The target was a KTSC domain-containing protein from Alicyclobacillus, possibly a single domain of it.

Target sequence: MEGKETVLFSDYGIEIIRKRDAIYIRYDAGEIVPRFVESRITEEEFYKAIKSPQDAYEVILSIQERESNP

Starting nanobody, numbered sequentially rather than by an antibody scheme: QVQLVESGGGSVQAGGSLRLSCVASGDTSSIDAAGWFRQAPGKEREGVAALFIGVDLTYYADSVKGRFTVSLDNAKNTVYLQMNSLKPEDTALYYCAAQRDSLLSAFRRGRSDYWGQGTQVTVSA

A model of the two together, with the target as the first chain:
């Protein structure tokens, strides 16, 4: 059975969802054409991302950094 | 149908504490989030703190984080707002509110499905 998904936040071009016991952010990582990405985030990152578009951008950059350089 | 009744408001000096209570009755099983808004004279109503029950998350406005605590007593269908280190700028009419979903961005935009009548909190310098 697919995990239950609840939208927690939908504003300024991002969507944050909860699946079971984990939180994810959905955002457009494309430059020329849209490329939607879903990445797991911590509660701390969730609370930062909902503060402002700039804070959300900072969270996205740190996600991309950690996913590019394991 | 959900009814919300607030209590616990009053007057206190800066630095003081108050605890607001909100008792929910009616079809409370339909509620997925509950929390508190406030409105000062001449200002827009703003979300203060909320519990997103279905997803077990809590939200606080930056202006109150670390000073206010929202909590729930399921047995009493009661949501509380513990307000510590109160400041004159916390003076407002405080409303209990409840949502039938867990959408935090809606709460941030001032949307809720059920509203209490409000309880006045006055903080003097």
């Amino acid at each position: 059975m697919e995990g239950k998904e609840t939208v927690l936040f939908s504003d300024y071009g991002i969507e944050i969802i909860r699946k079971r016991d984990a939180i994810y952010i959905r955002y457009d990582a494309g430059e020329i054409v849209p490329r939607f990405v879903e990445s797991r985030i911590t509660e701390e990152e969730f609370y930062k991302a909902i503060k402002s578009p700039q804070d959300a951008y900072e969270v996205i950059l740190s996600i991309q950094e950690r996913e590019s350089n394991p | 149908q959900v009814q919300l009744v607030e209590s616990g408001g009053g007057s206190v000096q800066a630095g003081g504490s108050l605890r607001l209570s909100c008792v929910a009755s009616g079809d409370t099983s339909s509620i997925d989030a509950a929390g508190w808004f406030r409105q000062a004279p001449g200002k827009e109503r703003e979300g203060v703190a909320a519990l997103f029950i279905g997803v077990d998350l809590t939200y606080y406005a930056d202006s109150v984080k670390g000073r206010f605590t929202v909590s729930l007593d399921n047995a009493k269908n009661t949501v509380y707002l513990q307000m510590n280190s109160l400041k004159p700028e916390d003076t407002a009419l405080y409303y209990c509110a409840a949502q039938r979903d867990s959408l935090l961005s809606a709460f941030r935009r001032g949307r809720s499905d059920y509203w209490g009548q409000g309880t006045q909190v006055t903080v003097s310098a």

All structures and effects described here were computed, and none was confirmed by experiment.

The first mutant, Y59E, was predicted to be harmful. It replaced an aromatic ring in the binder's CDR2 with a negative charge. Neither version docked reliably, so no contact could explain the result, and the starting design remained the parent sequence.

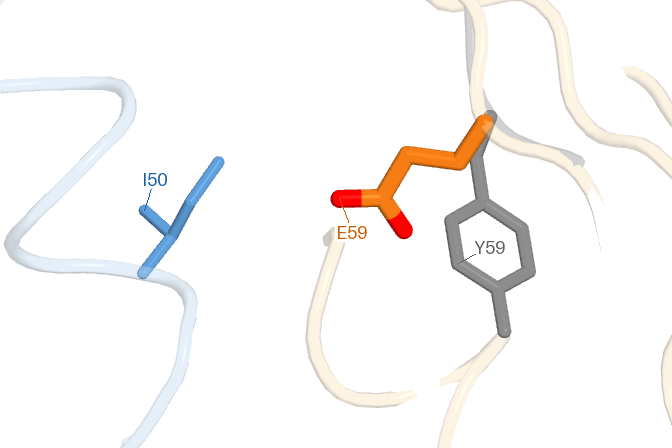
Y59E near target I50, with the old binder laid onto the new pose; in close-ups the old side chain is gray, the new one orange and target residues blue. In every panel, a dashed line is a polar contact in that particular model; only those that persist from model to model count as bonds in the text.

Predicted binding was also weaker with L57Y and Y59F, which added a ring at one CDR2 position and removed a hydroxyl at another. Placement on the target remained uncertain, leaving the cause unknown.

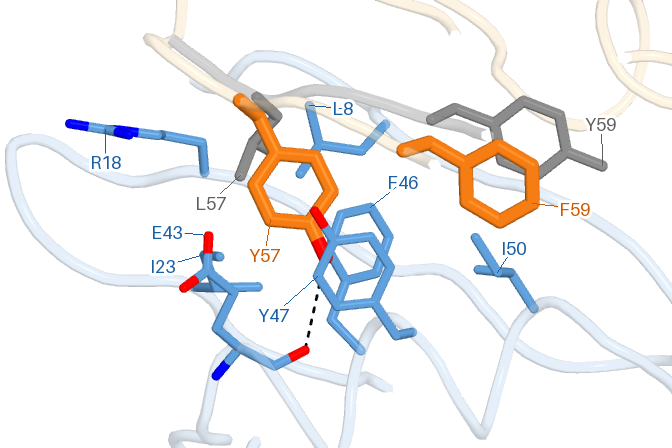
L57Y and Y59F among target residues including I23, E43, Y47 and I50.

A33L, in CDR1, was predicted to stabilize the complex and became the parent sequence. The binder now docked in a defined way, although L33 itself made no consistent contact with the target. The larger side chain may have acted indirectly, by supporting the binding loops.

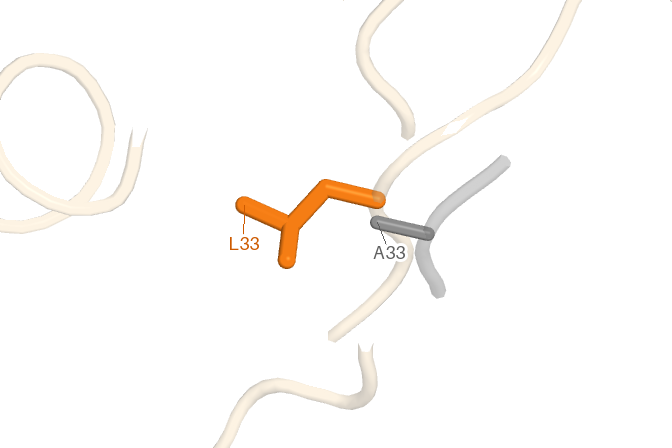
A33L, with no target residue close enough to be drawn.

In CDR3, S102I was predicted to be strongly deleterious. S102 had formed a hydrogen bond with the backbone of V7 in a target strand, whereas the mutant had no dependable placement. Isoleucine lacks the hydroxyl and is bulkier, and either difference could have mattered so close to the strand.

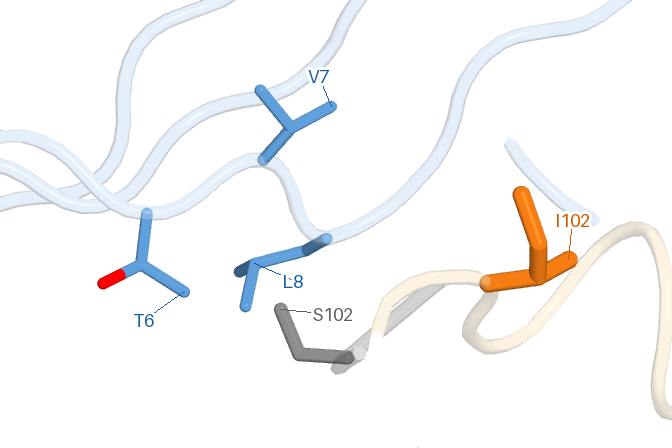
S102I beside target T6, V7 and L8, with the mutant laid onto the earlier pose.

Together, L57K, T58I and S102T made predicted binding much weaker. L57 had rested against target I23 and E43, the backbone of T58 had hydrogen-bonded to target Y47, and S102 had bonded to V7. The mutant could not be placed reliably. Threonine retained a hydroxyl at 102, but the accompanying changes obscured whether it was tolerated.

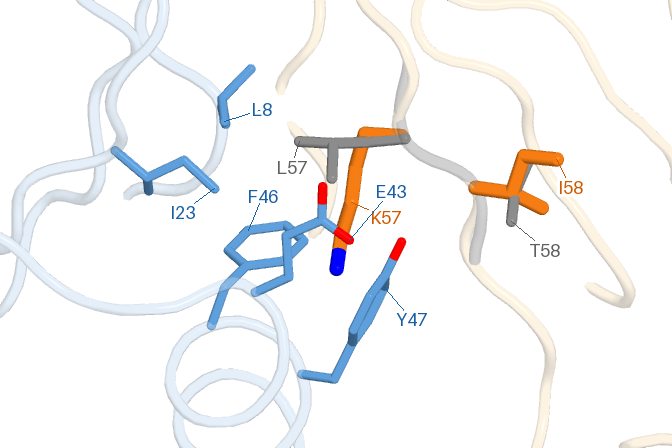
L57K and T58I near target I23, E43 and Y47, with the mutant laid onto the earlier pose.

R108H was predicted to be neutral, and the parent sequence was kept. This CDR3 arginine had hydrogen-bonded to the backbone of target I50 and K51, while histidine lay against I50 instead. Binder V55 and L57 gained contact with target T6 and L8, respectively, and binder F52 lost contact with target F46. The gains and losses apparently balanced.

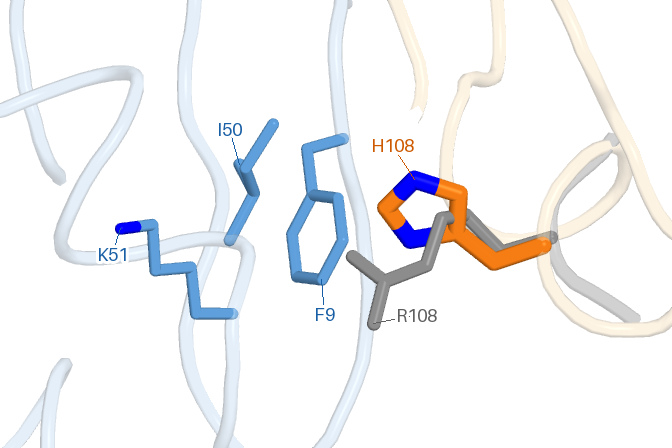
R108H beside target F9, I50 and K51.

The CDR3 combination S102M, S105N and R108Y was predicted to destabilize the complex. S105 had touched target F9 and S10 and bonded to the S10 backbone, so all three changes replaced side chains that bonded to target backbone. Docking became uncertain, perhaps because the replacements could not reproduce that geometry.

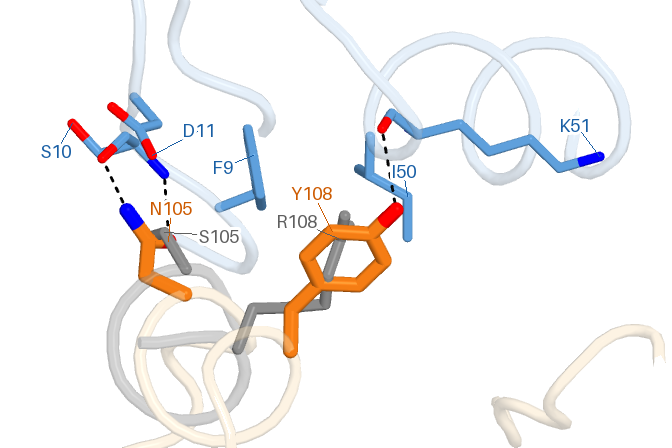
S105N and R108Y near target F9, S10, I50 and K51.

S102N with L104P was predicted to be very harmful, and no clear binding mode remained. Besides the S102 bond to V7, the parent sequence had a backbone-to-backbone hydrogen bond between L104 and target L8. Proline has no amide hydrogen and restricts the chain, making it a plausible, though unproven, cause.

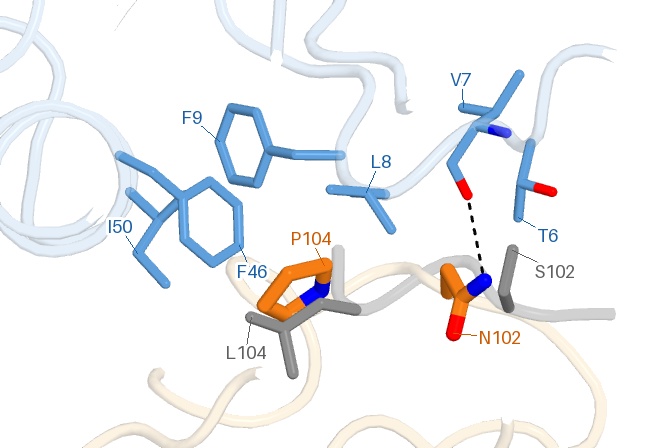
L104P and S102N near target V7, L8 and F9.

L57I alone gave weaker predicted binding. Leucine had contacted target I23 and E43, but with its isomer the docking was unreliable. Since both are similarly hydrophobic, shape probably mattered: isoleucine branches closer to the backbone.

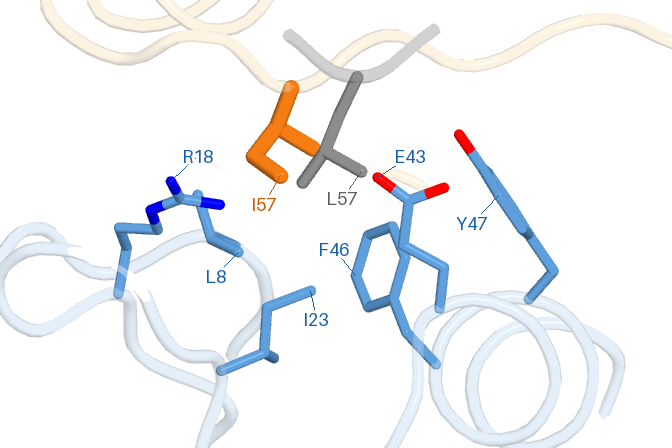
L57I among target residues including L8, I23, E43 and F46.

V55S, L57M and L104I were jointly predicted to be beneficial, and all three entered the parent sequence. S55 hydrogen-bonded to target R18, which valine had simply leaned on. M57 kept target I23 and exchanged E43 for F46, a more natural partner for a flexible nonpolar chain. I104 preserved the backbone bond to target L8 and added contact with F9. These gains seemingly outweighed the loss of the S102 bond to V7, though no single change could be credited.

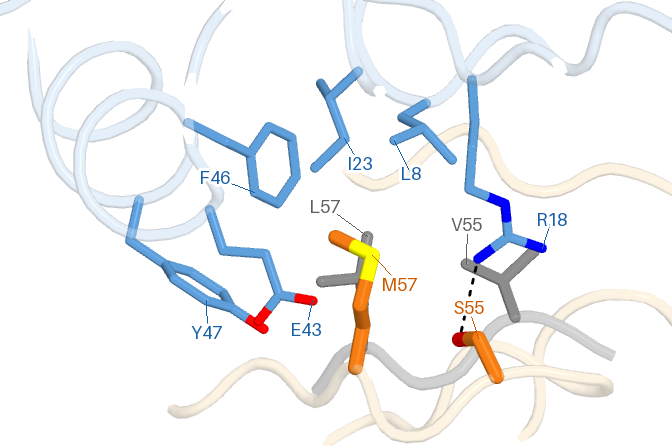
L57M and V55S near target R18, I23, E43 and F46.

Predicted binding was far weaker for D56G, Y59K and S105T, which left the binder without a settled position. Glycine removed a negative charge close to target E43, in principle a relief. However, the mutant also gave up the Y59 ring that lay against target I50, and added a branch at S105, which had touched F9 and bonded to the S10 backbone. Any of the three could have been responsible.

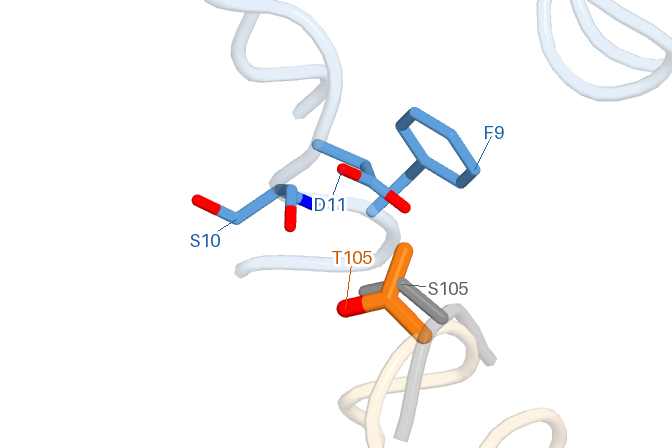
S105T beside target F9, S10 and D11, with the mutant laid onto the earlier pose.

T58Y and S102W were predicted to destabilize the complex severely. T58 had reached target Y47 through its backbone, and S102 now only grazed target T6, V7 and L8. With two large rings in their place, docking was uncertain. The slight contact at 102 may not have meant there was room to fill.

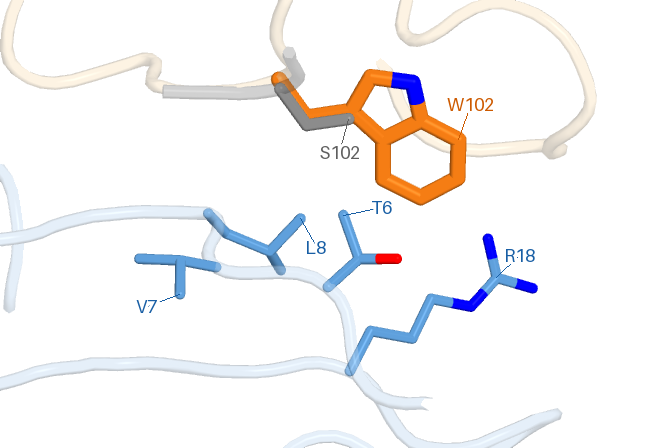
S102W near target T6, V7, L8 and R18.

The pair L103I and R108Q was predicted to be helpful and was carried forward. I103 lay against target V7 and F9, as leucine had, and Q108 kept the hydrogen bond to the I50 backbone without a positive charge. Binder I104 also gained contact with I50. CDR3 may have fitted a little more closely, but the two changes were not tested separately.

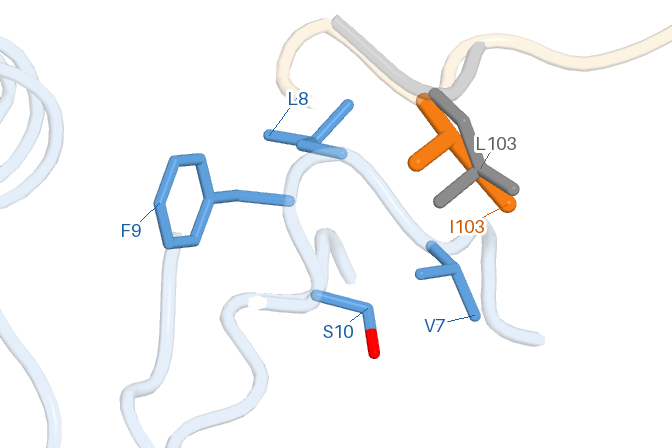
L103I beside target V7, L8, F9 and S10.

M57F, T58M and I103F were predicted to be highly deleterious. M57 had nestled among target L8, I23 and F46, T58 had bonded to Y47, and I103 had covered V7 and F9. The mutant had no reliable placement, suggesting that rigid rings or added bulk suited at least one of these sites poorly.

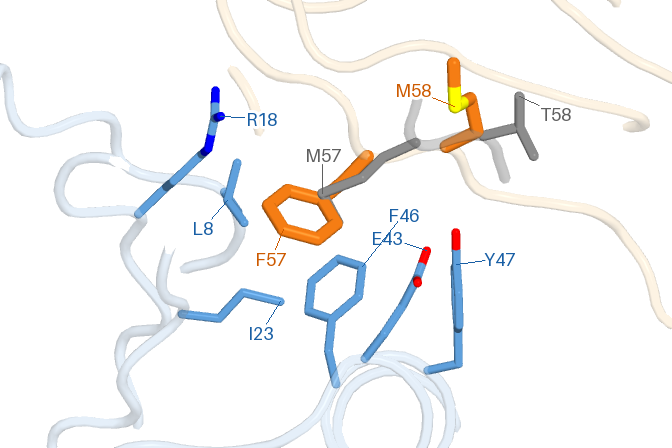
M57F and T58M near target L8, I23, F46 and Y47.

With F52M, S102F and Q108L, predicted binding was much weaker, although contacts could still be traced. In CDR2, F52 had touched both target L8 and F46, while methionine reached only L8. F102 pressed against target T6, where serine had made only slight contact. L108 touched target I50 but could not make glutamine's hydrogen bond. The new contacts apparently failed to replace the aromatic pairing and the polar anchor.

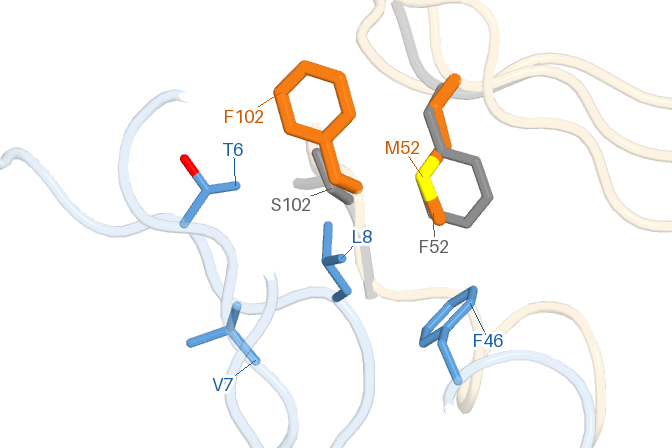
F52M and S102F near target T6, V7, L8 and F46.

I104R with S105N was predicted to be very harmful, leaving docking unresolved. I104 had bonded to the target L8 backbone and contacted F9 and I50, a hydrophobic setting likely to disfavor a charge. Asparagine may also have disturbed the bond that S105 made to the S10 backbone.

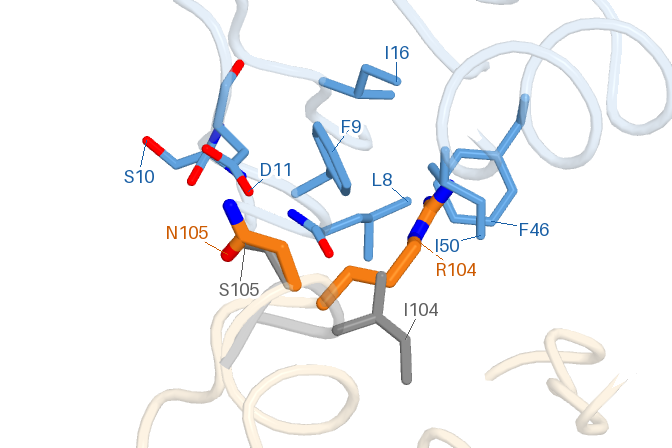
I104R and S105N near target L8, F9, S10 and I50, with the mutant laid onto the earlier pose.

S55L was predicted to stabilize the complex and was retained. Serine had by then only brushed target R18, whereas L55 lay against it and hydrogen-bonded to it through the binder backbone. The aliphatic stretch of arginine plausibly offered leucine a good surface. Binder M57 exchanged target I23 for R18, and a like-charge approach between binder K65 and target K51 disappeared.

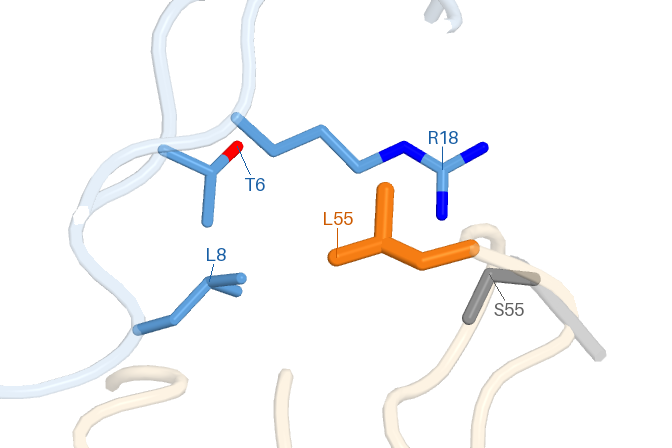
S55L beside target T6, L8 and R18.

This mutant was the best overall, with a confidently modelled interface and far stronger predicted binding than the start. It carried A33L, V55L, L57M, L103I, L104I and R108Q.

Final sequence: QVQLVESGGGSVQAGGSLRLSCVASGDTSSIDLAGWFRQAPGKEREGVAALFIGLDMTYYADSVKGRFTVSLDNAKNTVYLQMNSLKPEDTALYYCAAQRDSIISAFQRGRSDYWGQGTQVTVSA

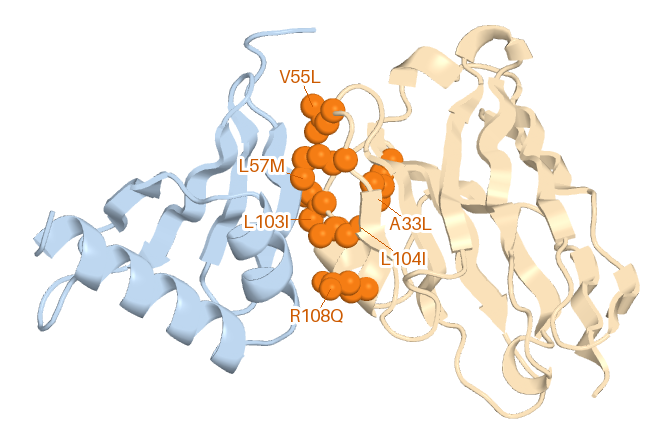
The final complex, with the target pale blue, the binder pale orange and side chains that differ from the start as orange spheres.

The predictions favored a binder that followed the target strand from V7 to D11 with CDR3. Aliphatic residues at binder 103 and 104 covered V7 and F9, the backbone of 104 paired with L8, a small hydroxyl at 105 reached S10, and R109 formed a salt bridge with D11. Glutamine at 108 bonded to the I50 backbone, though this position had also tolerated histidine.

In CDR2, the favored arrangement placed aromatic F52 and flexible M57 against target L8 and F46, leucine at 55 against R18, the T58 backbone at Y47, and Y59 against I50. Away from the interface, leucine was preferred to alanine at 33.

The predictions argued against replacing S102 with anything larger, branching at 57 as in isoleucine, adding rings at 57 or 103, placing proline or charge at 104, enlarging T58 or S105, and putting a charge at 59. Most of these warnings came from combined changes, and only S102I, L57I and Y59E were predicted to be harmful on their own.